Side-chain swaps in a minibinder against Blumeria CSEP0359

The target is CSEP0359, a putative effector protein from Blumeria.

Target sequence: MKYFSIAAVALSVVTSASLHITDEGEIFQNGVRRPILNSNFRMSCLENTFYNENQILDFAQKAYRIIENSKSRLDRCTFDPFPKEVLYIYHIGKSQTQATGQISHYMIINFVGQFFAGFYQYQGNEGQVTKLCEFDEGTTFIFPGTLDDSAHSAK

Starting binder sequence: MTKEEENEIQYYEDKFEYAKGQYPKLAAEIEEFRAEYERLRAAGVSYEELKSMGKEFLERLERLSRQ

Every structure here is computed, and every binding outcome is inferred from those structures rather than measured.

Problem: The starting binder is the first template, the best design so far, against which a variant is judged. Its Gln10, in helix 1, lies against target Arg73. What does Gln10Leu do?

Solution: Predicted affinity is much lower, and the variant finds no reliable binding pose. A purely hydrophobic side chain may be a poor neighbor for the charged arginine.

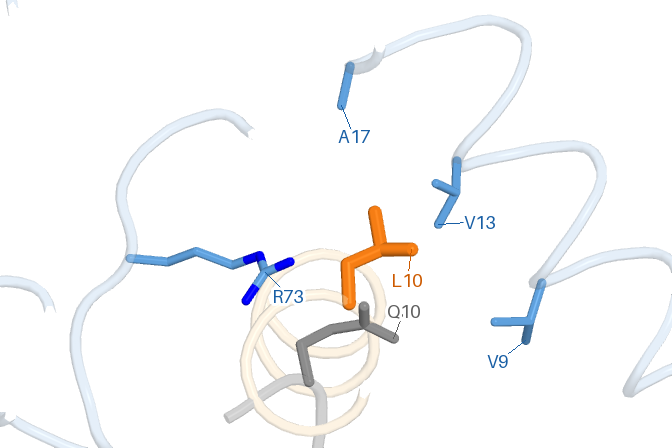
Gln10Leu overlaid on the template near target Arg73, with the old side chain gray, the new one orange and target residues blue. Each close-up shows one of several predicted models, with close polar atoms joined by dashes; some don't hold up in repeat predictions, and the text doesn't count them.

Problem: In helix 1, binder Glu4 touches target Lys71 and binder Lys15 touches target Phe111. How does Glu4Ala/Lys15Tyr fare?

Solution: It scores far below the template. Its placement is uncertain, and neither swap can be blamed separately.

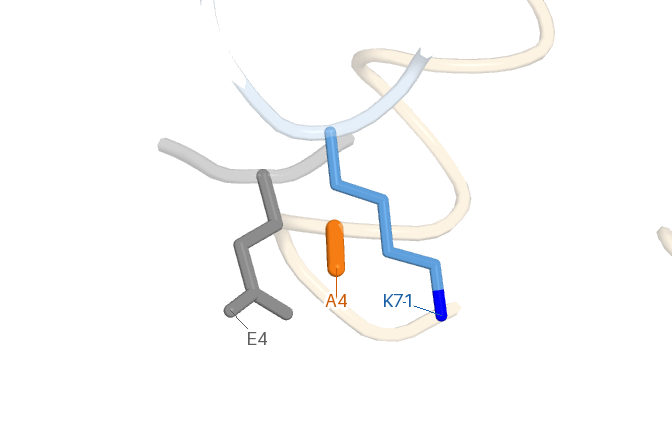
Glu4Ala overlaid on the template near target Lys71.

Problem: Binder Asn7 hydrogen-bonds to the backbone of target Lys71 and lies along the loop from Lys71 to Arg73. What follows from Asn7Phe?

Solution: The swap is computed to be strongly unfavorable. A polar side chain gives way to a nonpolar ring, but without a dependable pose the cause stays open.

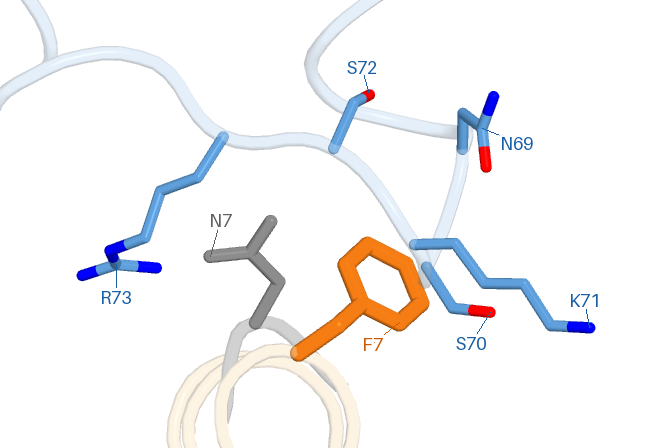
Asn7Phe overlaid on the template beside target residues Asn69 to Arg73.

Problem: Binder Asp14, in helix 1, forms salt bridges with target Arg73 and Arg76, hydrogen-bonds to Tyr88, and touches Val86 and Phe111. What about Asp14Thr?

Solution: It is expected to reduce affinity sharply, and no convincing complex emerges. Neutral threonine cannot pair its charge with two arginines, which probably removes an anchor.

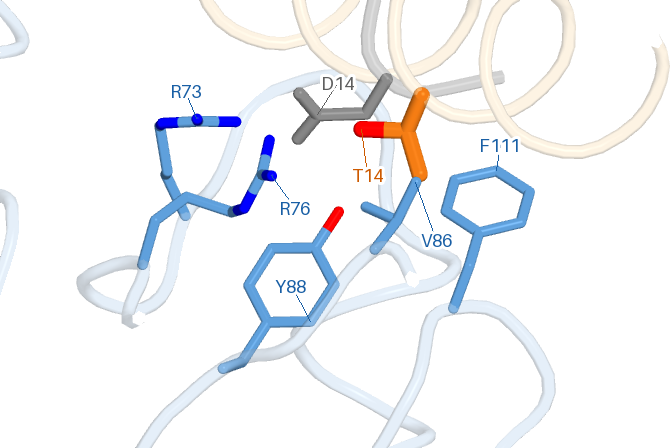
Asp14Thr overlaid on the template among target Arg73, Arg76 and Tyr88.

Problem: Binder Gln22, in helix 1, makes no consistent contact with the target. What does Gln22Arg do?

Solution: Predicted affinity is higher, and this variant becomes the template. The binder shifts, and Arg22 just grazes target Gly145. Arginine's reach may help, though so faint a contact explains little.

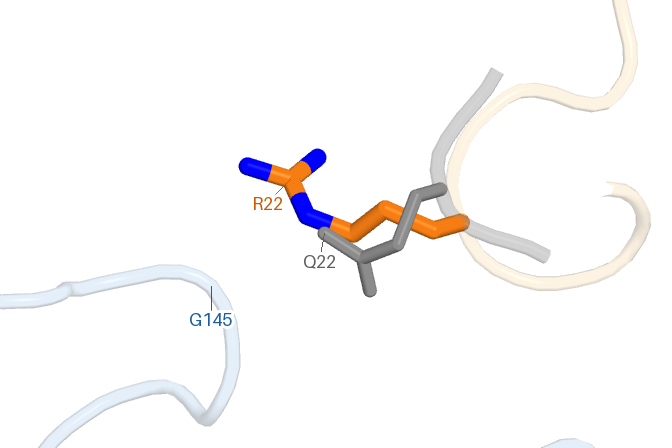
Gln22Arg near target Gly145.

Problem: Binder Glu8 shares a backbone-to-backbone hydrogen bond with target Ser70, while binder Ile9 has no stable target contact. How does Glu8Gln/Ile9Leu compare?

Solution: It scores above the template, and both swaps carry forward. The pose moves again: Gln8 hydrogen-bonds to Ser70, Leu9 still lacks a partner, and binder Asn7 transfers its hydrogen bond from the backbone of Lys71 to that of Ser70. Binder Glu4 now touches Ser70 too. The loop may fit better this way, but neither swap can claim the credit alone.

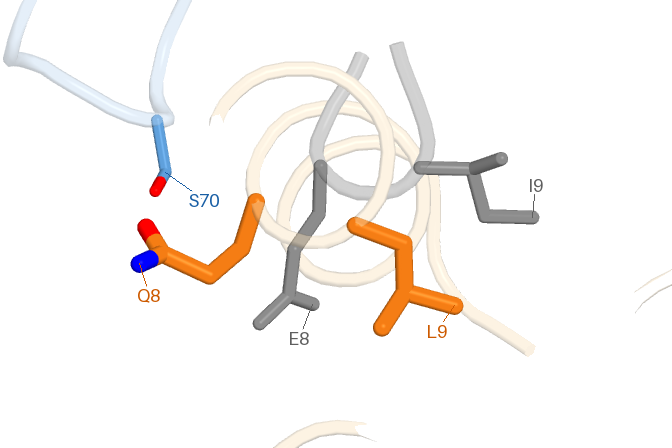
Glu8Gln/Ile9Leu near target Ser70.

Problem: Binder Lys15 rests against target Phe111. What is the effect of Lys15Phe?

Solution: Predicted affinity is much higher, making this the new template. Phe15 keeps the contact, and an aromatic ring likely suits that hydrophobic partner better than charged lysine does. Binder Arg22 and Tyr47 also gain hydrogen bonds to the backbones of target Gly145 and Glu68, respectively.

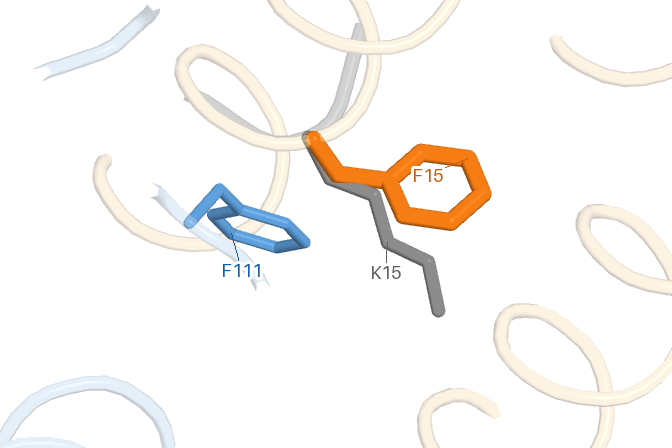
Lys15Phe beside target Phe111.

Problem: Binder Glu4 sits against target Ser70. How does Glu4Met score?

Solution: About level with the template, which stays. Met4 touches the same serine, suggesting that this contact needs no charge.

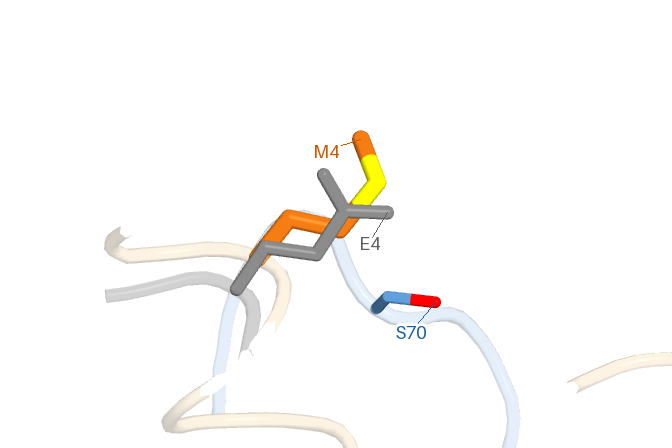
Glu4Met beside target Ser70.

Problem: Binder Tyr47, in helix 3, hydrogen-bonds to the backbone of target Glu68. What happens with Tyr47Ser?

Solution: Predicted affinity is essentially unchanged, and the swap is set aside. The short serine loses steady contact, and binder Lys51 stops packing against Glu68, so these contacts seem to contribute little.

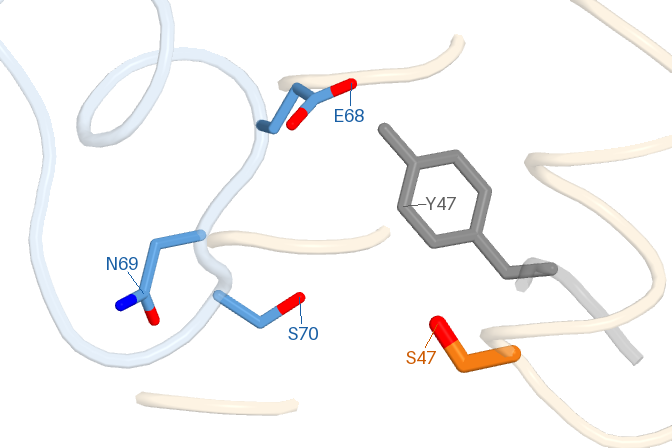
Tyr47Ser near target Glu68, Asn69 and Ser70.

Problem: Binder Gln10 touches target Arg73, and binder Lys51, in helix 3, lies against target Glu68 and hydrogen-bonds to its backbone. What does Gln10Asp/Lys51His do?

Solution: The pair is computed to be highly unfavorable, with no trustworthy pose. Both side chains get shorter and may fall short of their partners, but their effects cannot be separated.

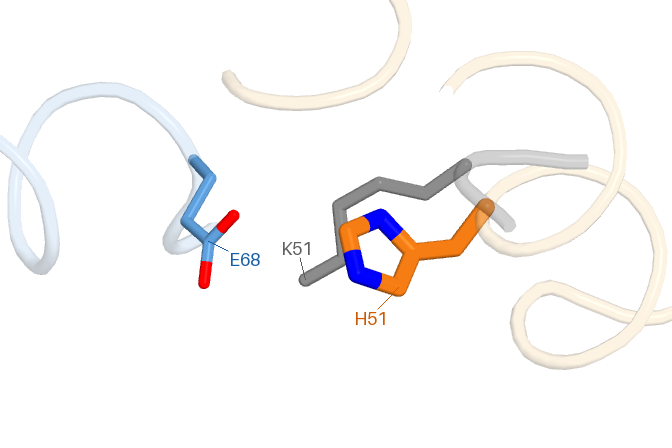
Lys51His overlaid on the template near target Glu68.

Problem: Binder Asp14 pairs with target Arg73 and Arg76, while binder Glu17 pairs with Arg76 and touches Val86. How does Asp14Asn/Glu17Arg fare?

Solution: It scores far below the template and has no well-defined placement. Together the swaps remove two negative charges and add a positive one facing the arginines, plausibly turning attraction into repulsion.

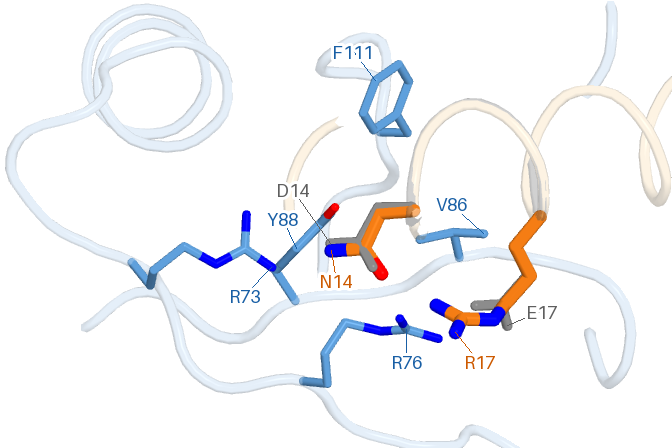
Asp14Asn/Glu17Arg overlaid on the template near target Arg73 and Arg76.

Problem: Binder Tyr18, in helix 1, covers target Val86, Phe111 and Val112. What follows from Tyr18Ser?

Solution: Predicted affinity is far lower, and the docking becomes uncertain. Serine is probably too small and polar to cover this hydrophobic patch.

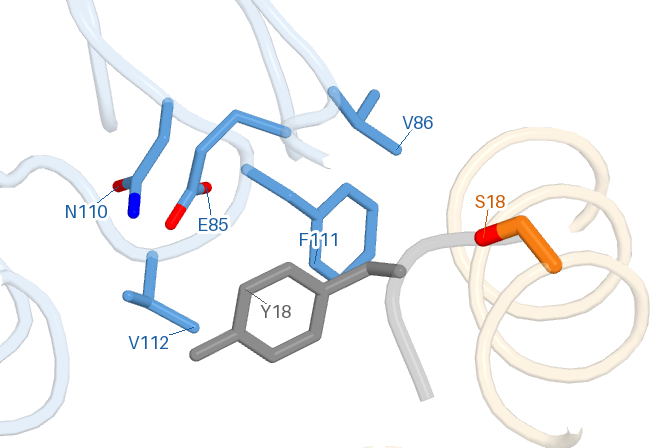
Tyr18Ser overlaid on the template near target Val86, Phe111 and Val112.

Problem: Binder Tyr11, in helix 1, contacts target Ile67, Glu68 and Phe111. What about Tyr11Leu?

Solution: The swap is expected to reduce affinity and is dropped. Leu11 keeps Ile67 and Phe111 but misses Glu68, so tyrosine's longer, flatter side chain seems to fill the site better.

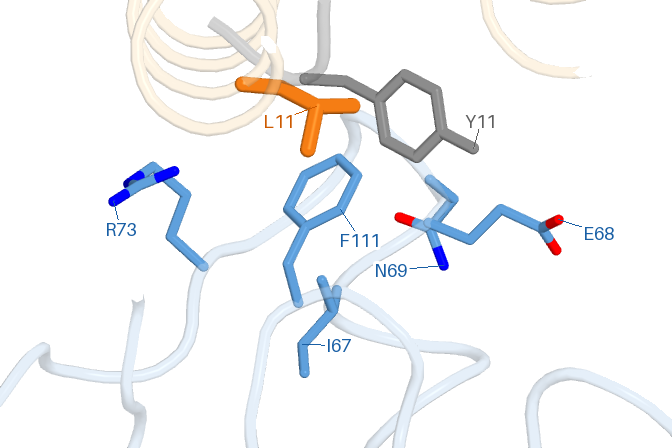
Tyr11Leu among target Ile67, Glu68 and Phe111.

Problem: Binder Glu4 still lies against target Ser70. How does Glu4Asp compare?

Solution: It is computed to be neutral, so Glu4 remains. The shorter acid still reaches Ser70, suggesting that length matters little here.

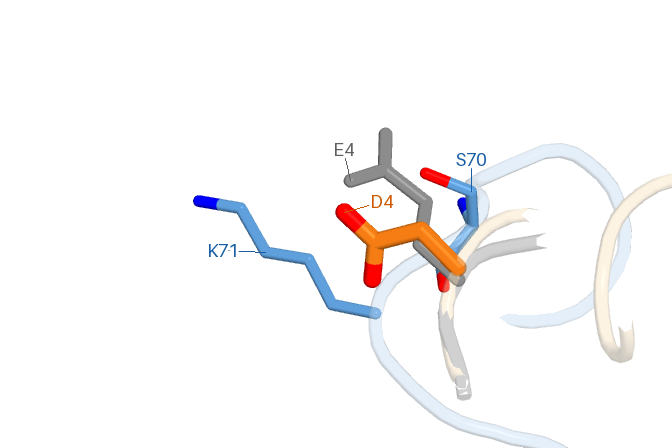
Glu4Asp near target Ser70 and Lys71.

Problem: In the current template, binder Gln8 leans on target Ser70. What does Gln8Arg do?

Solution: Predicted affinity hardly moves, and the template stands. Arg8 makes the same contact, and its charge finds no target partner.

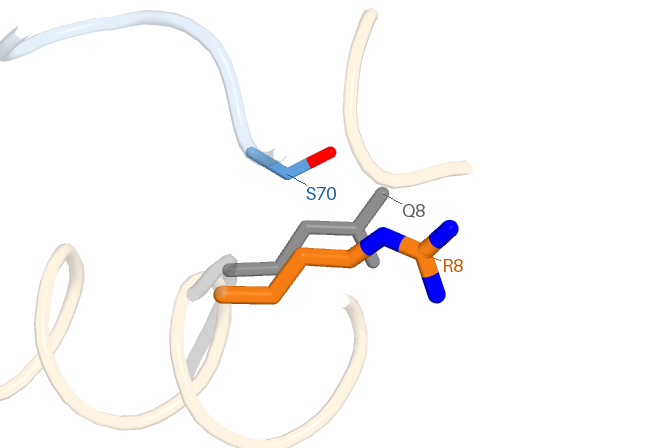
Gln8Arg beside target Ser70.

Problem: Binder Tyr18 spans target Val86, Phe111 and Val112. What is the effect of Tyr18Ile?

Solution: The variant scores far below the template. Ile18 retains Val86 and Phe111 but loses Val112. Hydrophobicity alone appears insufficient, and the ring's breadth probably matters.

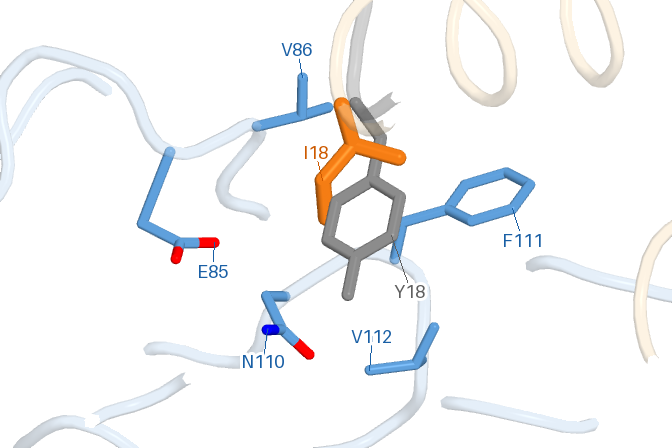
Tyr18Ile near target Val86, Phe111 and Val112.

Problem: Binder Asn7 hydrogen-bonds to the backbone of target Ser70 and touches Ser70 and Arg73. How does Asn7Tyr fare?

Solution: It scores on a par with the template and is not adopted. Tyr7 gives up the hydrogen bond but lies along the loop from Ser70 to Arg73, perhaps an even trade. A ring can evidently fit here, so the Asn7Phe result may reflect the missing hydroxyl or the earlier template.

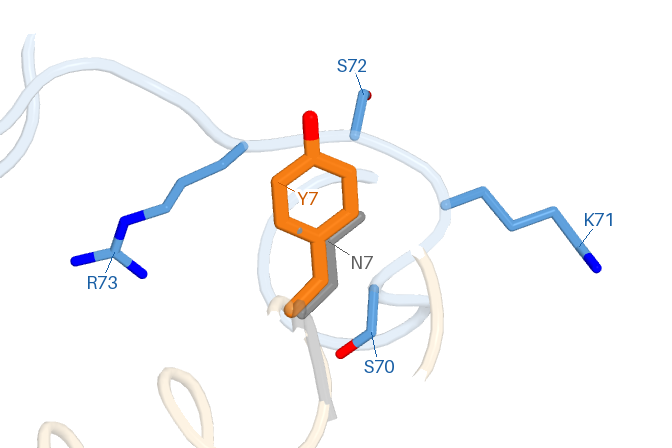
Asn7Tyr beside target residues Ser70 to Arg73.

Problem: Binder Tyr47 has its hydrogen bond to the backbone of target Glu68. What happens with Tyr47Lys?

Solution: Predicted affinity is about the same, so Tyr47 stays. Lys47 bonds to the backbone of target Asn69 instead, while binder Asn7 and Lys51 gain hydrogen bonds to the target's Lys71 backbone and Ser70, respectively. Extra hydrogen bonds at this loop may simply replace bonds to water.

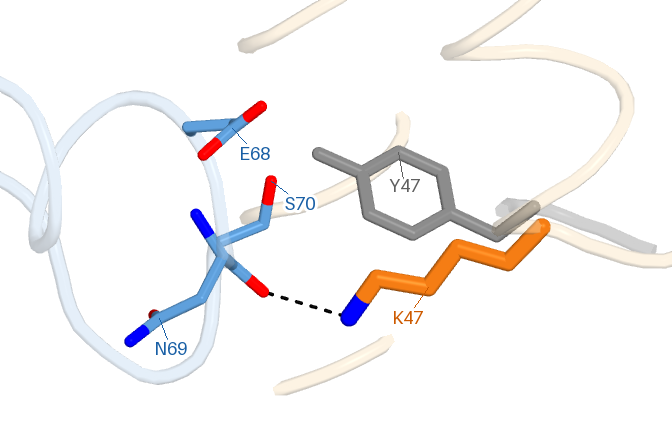
Tyr47Lys near target Glu68, Asn69 and Ser70.

Problem: Binder Gln10 touches target Arg73, and binder Tyr47 bonds to the backbone of target Glu68. What does Gln10Lys/Tyr47Arg do?

Solution: The pair is computed to be roughly neutral and is not kept. Lys10 stays against Arg73 despite their like charges, Arg47 only brushes target Asn69, and binder Asn7 moves its hydrogen bond from Ser70 to the Lys71 backbone. Position 10 may need a long polar side chain more than a particular charge.

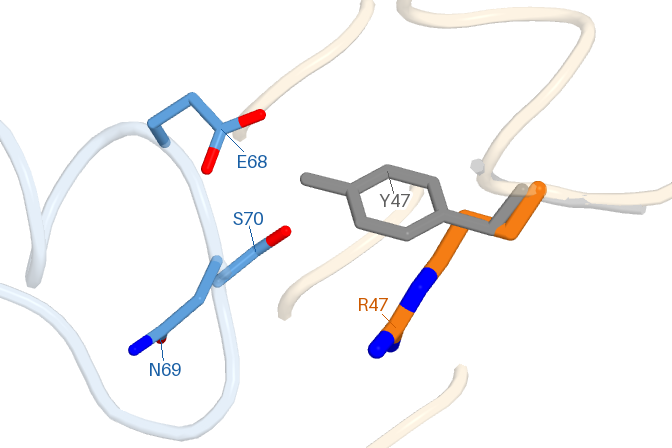
Tyr47Arg near target Glu68, Asn69 and Ser70.

The best design overall carries Glu8Gln/Ile9Leu/Lys15Phe/Gln22Arg. Its predicted affinity is much higher than the starting binder's, and its interface is modelled with confidence.

Final binder sequence: MTKEEENQLQYYEDFFEYAKGRYPKLAAEIEEFRAEYERLRAAGVSYEELKSMGKEFLERLERLSRQ

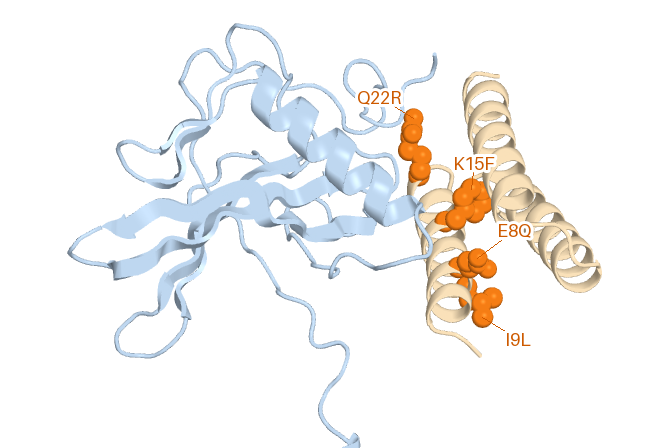
The final complex, with the target pale blue, the binder pale orange and side chains that differ from the start as orange spheres.

The predictions favor a binder whose helix 1 sets acids beside aromatic rings. Binder Asp14 and Glu17 meet the target's Arg73 and Arg76, although Glu17 is never tested alone. Binder Tyr11, Phe15 and Tyr18 surround target Phe111 and extend to Ile67, Val86 and Val112. Arginine is favored at binder position 22, where it reaches the backbone of target Gly145, as is the Gln8/Leu9 pair.

Around the target's Glu68 to Ser70, the predictions are more permissive: binder positions 4, 8 and 47 accept quite different side chains with no clear gain. Binder Lys51 and Lys55 contact target Glu68, the latter through a salt bridge, but their individual value is untested. The changes to avoid, by these predictions, are removing the charge at binder position 14, trading the rings at 11 or 18 for smaller side chains, and putting leucine at 10. Phenylalanine at 7 also calls for caution.